Target, a DUF302 domain-containing protein: MNLRTRHLQVFGVIDHAAAARTAGLTMLFETVIVFGNPAVGTALMLADPRIGYDLPMRMLVRALPTGGSEIVYRDPMTLASEYDLADVVPVLEKLSSLLLDIADGIR

Starting antibody Fv: VH: EVQLVESGGGLIQPGGSLRLSCAASGLTLSSSDMSWVRQAPGKGLEWVSVLYHSGNTFYAGSVKGRFTISRDNSKNTLYLQMNSLRAEDTAVYYCARDRSFSGFGVWGQGTTVTVSS VL: DIQMTQSPSSLSASVGDRVTITCRASQSTLFGANWYQQKPGKAPKLLIYATDNLDSGVPSRFSGSGSGTDFTLTISSLQPEDFATYYCQQEGTSSPYTFGPGTKVDIK

A model of the two together, with the target as the first chain:
């Protein structure tokens, strides 16, 4: 994962398969990565402080029963309809492109 | 191995129109953010326009309403339609790939537009 | 719109010199500054992005620093191939990009 080369901070990793094992259960690999760049988050929260509820960004990486993996994340552009972000649309566009690039690099 | 090659520059009279092309190889434009940047003779760099992978566009105030950025994904080619050209639009025009928050890492060689009566 | 200034507008230096170029934004820049090198007749080349990150293949004698409105490009030991014009650039929140006017580095 190229998070370091893009100066992204990992705030947390949620390993659902490991959590399932502590409960005596088995499931395929499923891990949520919580990450962000404080400057990007700050730019969005200065435009609409309520967006802090939906930050930082998250990606889900999971194993498929057929082999291989899947990456799932929310397109940050959808946040423009939920928050007052008209003045920071370029920041959302850049974040959307960054997530796409990270997802391509994981695959 | 990523290359951007601009074309379509030339000499045009004020008020005229010109379309610049930027052919890309080694990258896919439909998943890339792309900008035009220009440089007047003996002057510095000036950002002109961006087309995000989403299809959204932004323009510098000096060209808004006169220039249109677009792409044709089937040809993997970026365009800049320049209308109502003025002498101050005289410049070398570069296309460049933006890597979000990481600057313009790939540039074409540029194409020259001269607007002269 | 954010305006960028650079200082000095030009300088003369000898091979081996330490060179420092500064860039100032009219408003605080949340994403730092990028730096480009341009030689006559050539396209710009990215050197540093996000204030202090060296682009791939750029020699380690180049470094960047700064925060807020003030940013610095440093060449620790000037080489013959470093005589060029250097541009800073910010990435904005509403206006996506602004370049500084450039700093020309000439041989003394």
């Amino acid at each position: 994962m190229n998070l370091r080369t893009r100066h992204l901070q990992v705030f947390g990793v949620i390993d659902h398969a490991a959590a399932a094992r502590t409960a005596g259960l088995t499931m395929l690999f499923e891990t949520v990565i919580v990450f962000g760049n404080p400057a990007v988050g700050t730019a969005l929260m200065l435009a609409d402080p309520r967006i802090g509820y939906d930050l930082p960004m998250r990606m889900l990486v999971r194993a498929l029963p057929t082999g291989g993996s899947e990456i799932v994340y929310r397109d940050p552009m959808t946040l423009a309809s939920e928050y007052d972000l008209a003045d920071v649309v370029p920041v959302l566009e850049k974040l959307s492109s960054l997530l796409l690039d990270i997802a391509d690099g994981i695959r | 191995e990523v290359q951007l090659v601009e074309s379509g520059g030339g000499l045009i009279q004020p008020g005229g129109s010109l379309r610049l092309s930027c052919a890309a190889s080694g990258l896919t434009l439909s998943s890339s953010d792309m900008s035009w940047v220009r440089q007047a003779p003996g002057k510095g760099l000036e950002w002109v326009s961006v087309l995000y992978h989403s299809g959204n566009t932004f323009y510098a105030g000096s060209v808004k309403g006169r220039f249109t950025i677009s792409r044709d994904n089937s040809k993997n080619t970026l365009y800049l339609q320049m209308n109502s050209l003025r002498a101050e639009d005289t410049a070398v025009y570069y296309c460049a790939r933006d890597r979000s928050f990481s600057g313009f890492g790939v540039w074409g060689q540029g194409t020259t537009v001269t607007v002269s009566s | 719109d954010i305006q960028m200034t650079q200082s000095p507008s030009s300088l003369s230096a000898s091979v081996g010199d330490r060179v420092t170029i500064t860039c100032r934004a009219s408003q605080s820049t949340l994403f730092g500054a990028n730096w480009y090198q341009q030689k006559p007749g050539k396209a710009p080349k990215l050197l540093i992005y996000a204030t202090d990150n060296l682009d791939s293949g750029v020699p380690s004698r180049f470094s960047g620093s700064g925060s807020g409105t003030d940013f610095t490009l440093t060449i620790s030991s000037l080489q013959p191939e470093d005589f060029a014009t250097y541009y800073c650039q910010q990435e904005g929140t509403s206006s996506p990009y602004t370049f500084g006017p450039g700093t020309k580095v000439d041989i003394k």

Binder residues are marked heavy or light, and all others belong to the target. Numbering is sequential along each chain. The site spans a helical stretch from V89 to D101 and a nonpolar patch at A39, V40 and A43. In the starting design, heavy CDR-H2 lies against E93, S96 and S97, both CDR3 loops meet K94, and light CDR-L1 covers the patch. All structures and binding effects here are computed and would need checking by experiment.

When introduced into the starting design, heavy H53P, heavy N56T and light F31N impair predicted binding. Heavy P53 cannot make the histidine's hydrogen bonds to S96 and S97, and light N31 gives up the ring's packing against A39, V40 and V91. Heavy T56 still holds E93, so the other two substitutions are likelier causes. The starting design remains the running best.

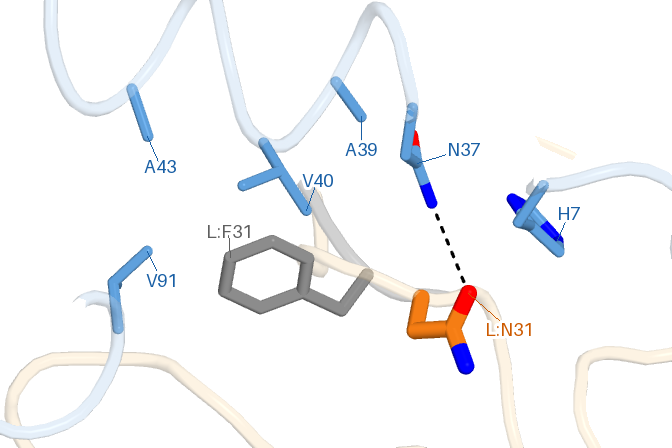
Light F31N near A39, V40 and V91, with the old side chain gray, the new one orange and target residues blue. The close-ups each come from a single predicted structure, whose polar contacts are dashed; the discussion ignores those that don't recur across predictions.

In the mutant with heavy H53Y, heavy S54T, heavy S100A and light L30S, modelled binding is stronger than in the running best. Heavy Y53 keeps a hydrogen bond to S96 and lies across S96, S97 and L100, while heavy T54 adds packing to its hydrogen bond with E93. This coverage apparently outweighs the loss of heavy S100's hydrogen bond to the K94 backbone and light L30's packing against A43. All four substitutions carry forward.

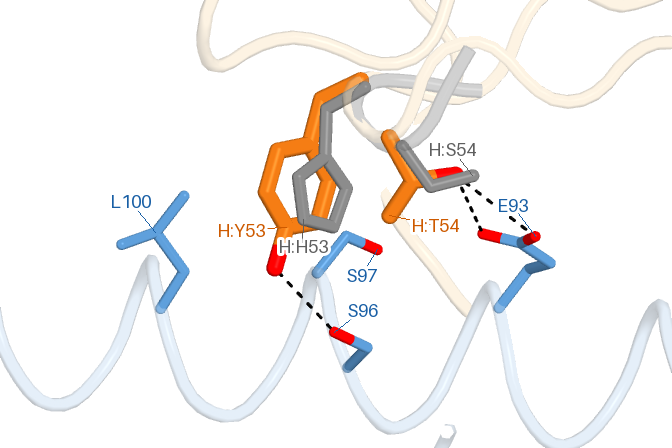
Heavy H53Y and heavy S54T with target E93, S96, S97 and L100.

The set of heavy Y52F, heavy D98P and heavy R99E is worth a look, because it improves predicted binding. Heavy F52 now rests against K94 as well as P90 and E93. Removing heavy R99 sacrifices a salt bridge to D101 but may relieve repulsion from R6. Neither heavy P98 nor heavy E99 steadily touches the target, though neighboring heavy A100 now reaches L98. This mutant becomes the running best.

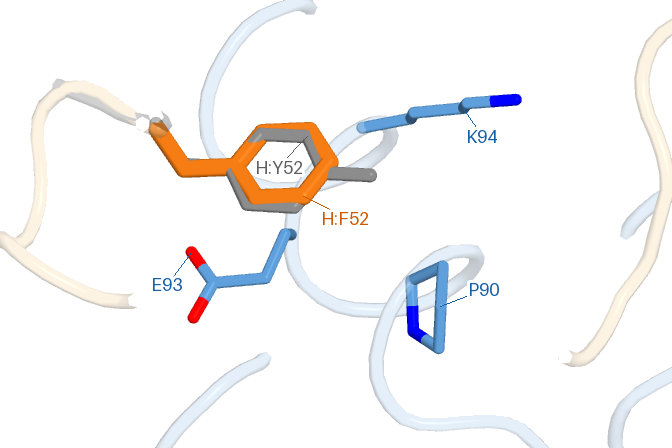
Heavy Y52F with target P90, E93 and K94.

Introduced together, heavy S31T, light T29V, light A33V and light G92P improve computed binding. Threonine's extra methyl turns a glancing contact with L100 into packing. The light substitutions make little or no contact and may act through loop shape: light E91 gains packing against K94 and light P96 against P90, while heavy F52 leaves P90. All four join the running best.

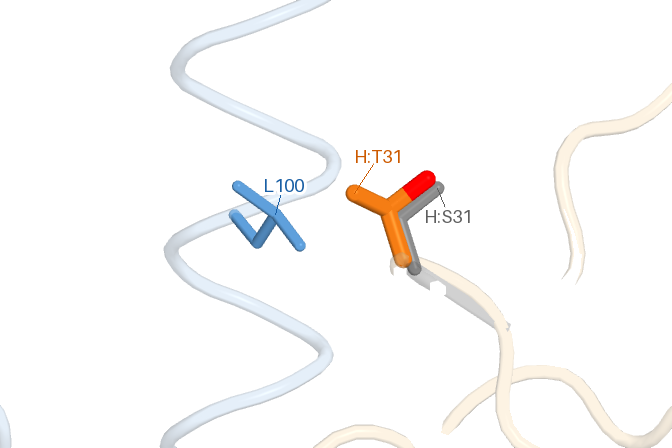
Heavy S31T with target L100.

With heavy F58D, light A50N, light N53D and light P92E, predicted binding is far weaker than in the running best. Heavy D58 abandons V89 and P90, nonpolar residues better suited to a ring than a carboxylate. Light N50 and light D53 both hydrogen-bond to H7, but packing around K94 thins. None is kept.

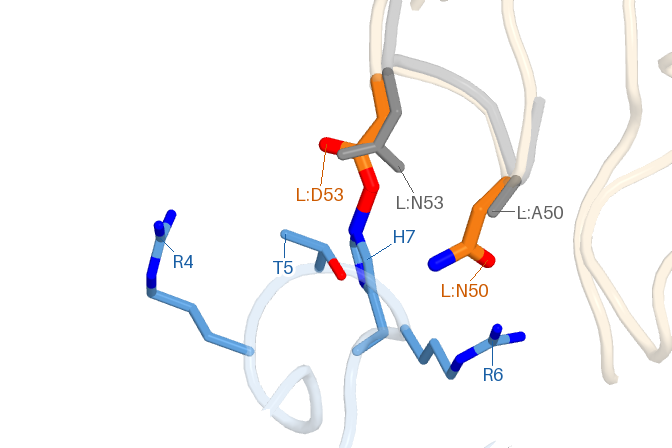
Light N53D and light A50N with target R4, T5, R6 and H7.

The combination of heavy N56L, light F31Q, light Y49L and light P96V deserves a look, because it greatly impairs modelled binding. Heavy L56 cannot hydrogen-bond to E93, and light Q31 covers only V40 where the ring also covered A39, A43 and V91. Light V96 preserves the proline's contacts and light L49 picks up H7, which points to the first two substitutions. The running best stands.

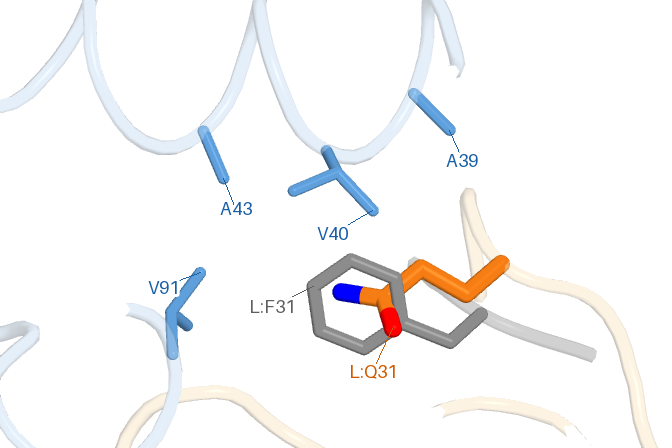
Light F31Q with target A39, V40, A43 and V91.

Placed in this binder, heavy Y53S, heavy F58M, light S94K and light Y97I sharply reduce predicted binding. Heavy S53 hydrogen-bonds to S97 but loses S96 and L100, heavy M58 loses V89, and light I97 falls away from K94. Light K94 gains packing against target D87, seemingly a poor exchange for the aromatic rings. The mutant is dropped.

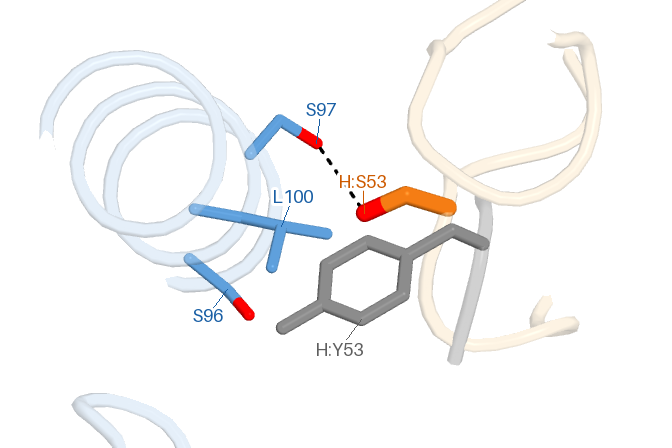
Heavy Y53S with target S96, S97 and L100.

In the mutant carrying heavy F58Y, heavy E99R, light E91D and light S94N, computed binding is weaker than in the running best. Heavy Y58 hydrogen-bonds to E93 but leaves V89 and P90. The shorter light D91 keeps the salt bridge to K94 without packing against it, and the other two positions make little or no contact. Lost packing plausibly explains the decline, and nothing carries forward.

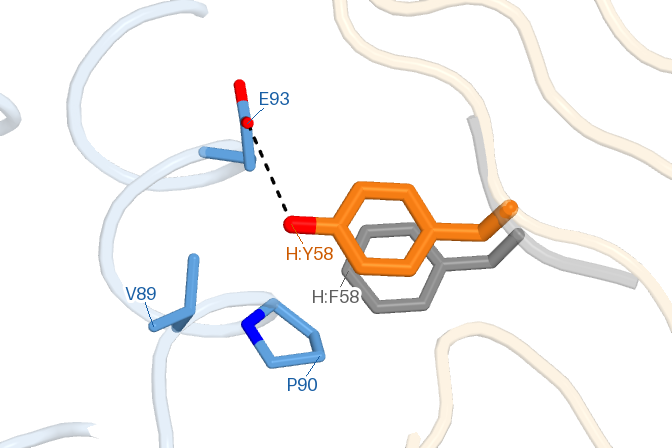
Heavy F58Y with target V89, P90 and E93.

Heavy F101Y, light Y49F, light E91T and light T93Y merit a look, because together they greatly weaken predicted binding. Neutral light T91 cannot form the salt bridge to K94. Heavy Y101 gains hydrogen bonds to H7 and the V91 backbone but loses packing against V91 and L98. Light Y93 also leaves V91, for A43, while light F49 meets H7. The running best is unchanged.

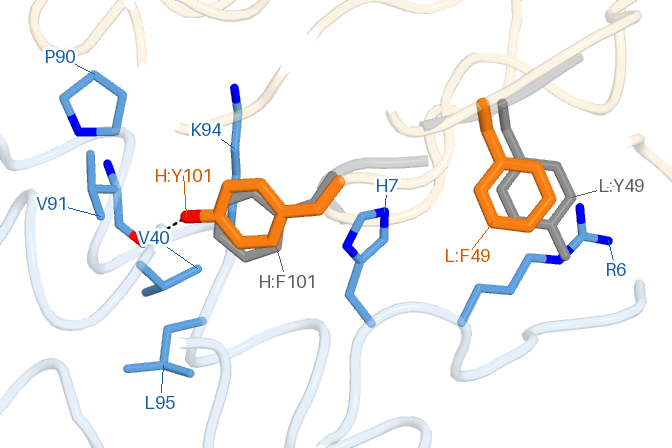
Heavy F101Y and light Y49F with target H7, V40, V91 and K94.

When added to this binder, heavy R97W, heavy E99G and light S30N severely impair modelled binding. Light N30 gains a hydrogen bond to the A39 backbone, but the antibody shifts on the target. Heavy A100 and light E91 stop packing against K94, and light T93 leaves V91. Neither substituted heavy position makes much contact before or after, so direct contacts do not explain the shift. The set is discarded.

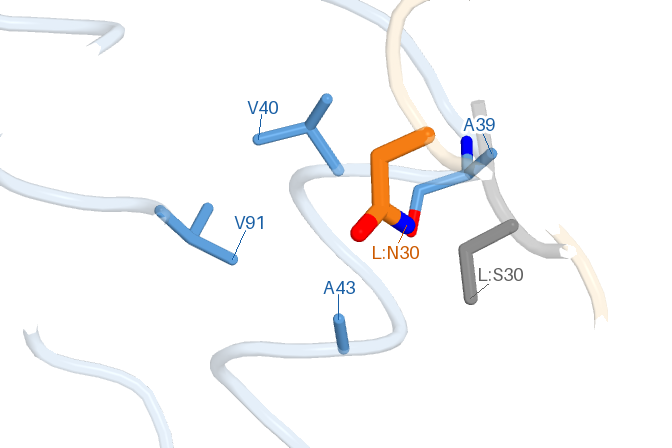
Light S30N with target A39, V40, A43 and V91.

In the mutant with heavy T31S, heavy F52Y, heavy E99R and heavy S102M, binding is expected to be weaker than in the running best. The first three restore starting residues, undoing their positions' packing against L100 and K94 and returning a positive charge near R6. The recovered salt bridge to D101 apparently does not compensate, and heavy M102 only grazes T5. None is retained.

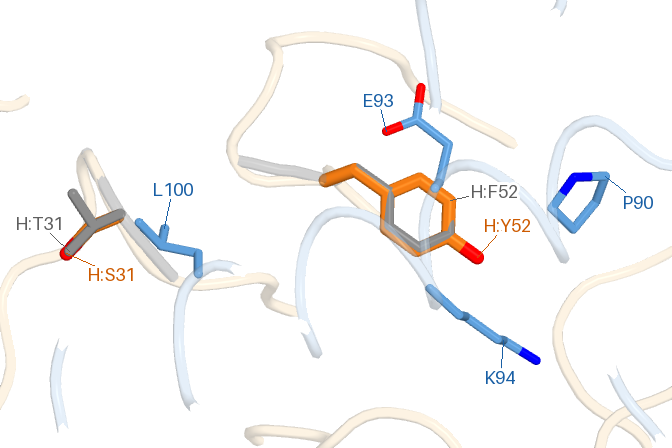
Heavy F52Y and heavy T31S with target P90, E93, K94 and L100.

The set of heavy Y53N, heavy A100W and light P96I is worth examining, because it lowers predicted affinity. Heavy N53 keeps S97 and L100 but loses S96, and heavy W100 loses L98 despite its bulk. Light I96 keeps the proline's contacts. Heavy T31 and heavy T54 also release L100 and E93 respectively, suggesting a poorer fit along the helix. The running best stays.

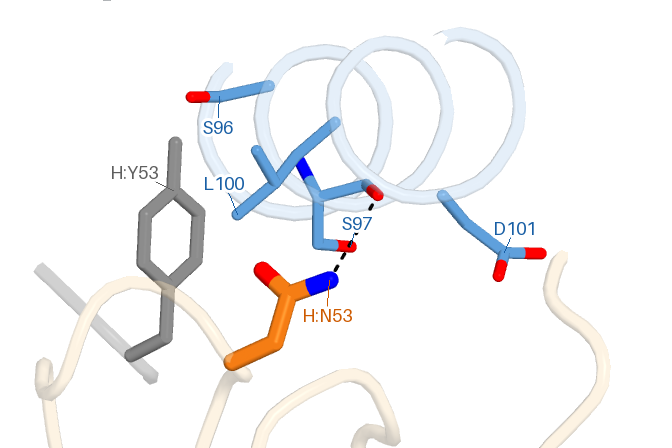
Heavy Y53N with target S96, S97, L100 and D101.

Introduced into this binder, heavy F52R, heavy N56K, light Y49Q and light E91D greatly impair computed binding. Heavy K56 forms a salt bridge with E93, but heavy T54 loses that residue, and heavy R52 sets a positive charge beside K94. Light D91 still pairs with K94 and light Q49 merely brushes H7, so repulsion and disruption at CDR-H2 are plausible causes. The mutant is set aside.

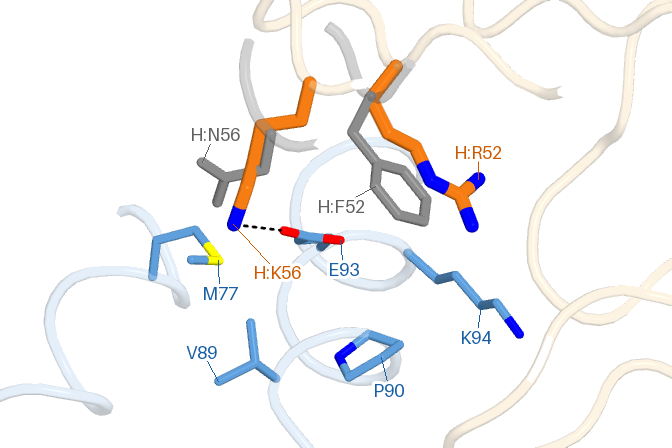
Heavy F52R and heavy N56K with target V89, P90, E93 and K94.

With light D52F, light E91Y and light S94T, modelled binding is far weaker than in the running best. Light Y91 loses both the salt bridge and the packing with K94. Light F52 makes no lasting contact, and light T94 skims D87 and P90 as the serine did, so the missing glutamate is the likeliest cause. Nothing is kept.

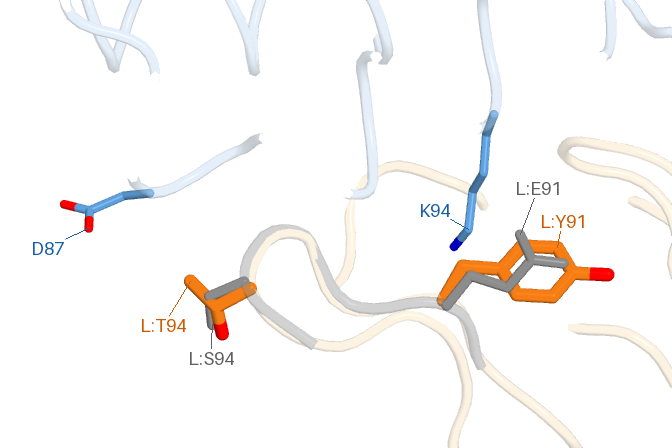
Light E91Y and light S94T with target D87 and K94.

Heavy N56T, light E91Y and light Y97W are worth a look, because together they sharply weaken predicted binding. Heavy T56 preserves the contacts with E93. Light Y91 offers K94 a hydrogen bond in place of a salt bridge, and light W97 hardly reaches it. Heavy D33 gains its own salt bridge to K94, apparently too little to offset these losses. The running best holds.

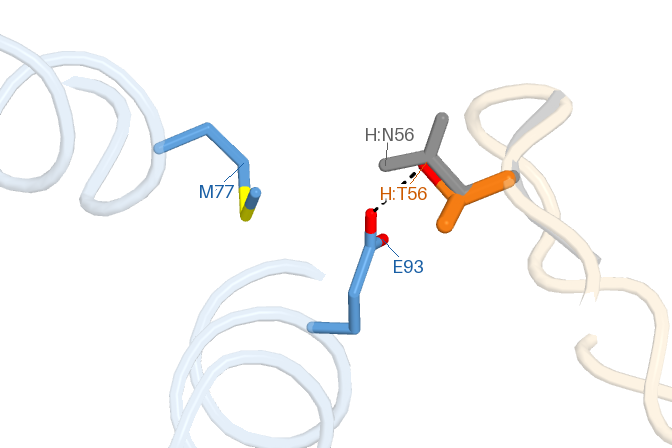
Heavy N56T with target M77 and E93.

The overall best is the fourth mutant, predicted to bind far better than the start, with a confidently modelled interface. Its heavy chain carries S31T, Y52F, H53Y, S54T, D98P, R99E and S100A, and its light chain carries T29V, L30S, A33V and G92P.

Final design: VH: EVQLVESGGGLIQPGGSLRLSCAASGLTLSTSDMSWVRQAPGKGLEWVSVLFYTGNTFYAGSVKGRFTISRDNSKNTLYLQMNSLRAEDTAVYYCARPEAFSGFGVWGQGTTVTVSS VL: DIQMTQSPSSLSASVGDRVTITCRASQSVSFGVNWYQQKPGKAPKLLIYATDNLDSGVPSRFSGSGSGTDFTLTISSLQPEDFATYYCQQEPTSSPYTFGPGTKVDIK

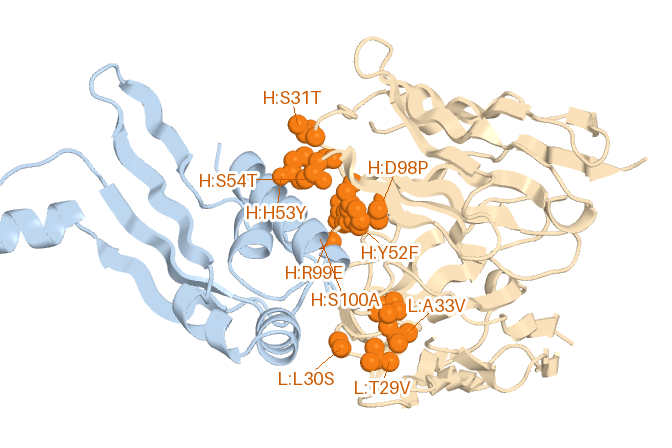
The final complex, with the target pale blue, the binder pale orange and side chains that differ from the start as orange spheres.

No substitution appears alone, so preferences at single positions are inferences. Most consistently, the predictions favor enclosing K94: a glutamate at light 91 that both pairs with and packs against it, rings at heavy F52, heavy F101 and light Y97, and a small residue at heavy 100. They favor phenylalanine over the nonpolar surfaces, with light F31 on A39, V40, A43 and V91, heavy F58 on V89 and P90, and heavy F101 reaching V40, V91 and L98. Along the helix, they favor neutral side chains that hydrogen-bond as well as pack, namely heavy Y53 at S96 and heavy T54 and heavy N56 at E93, with heavy T31 covering L100.

The predictions disfavor neutralizing light 91, placing arginine near K94 or R6, and making the interface rings smaller or more polar. They also disfavor mutants that gain contact with H7 while giving up their hold on K94 and the nonpolar surface around it.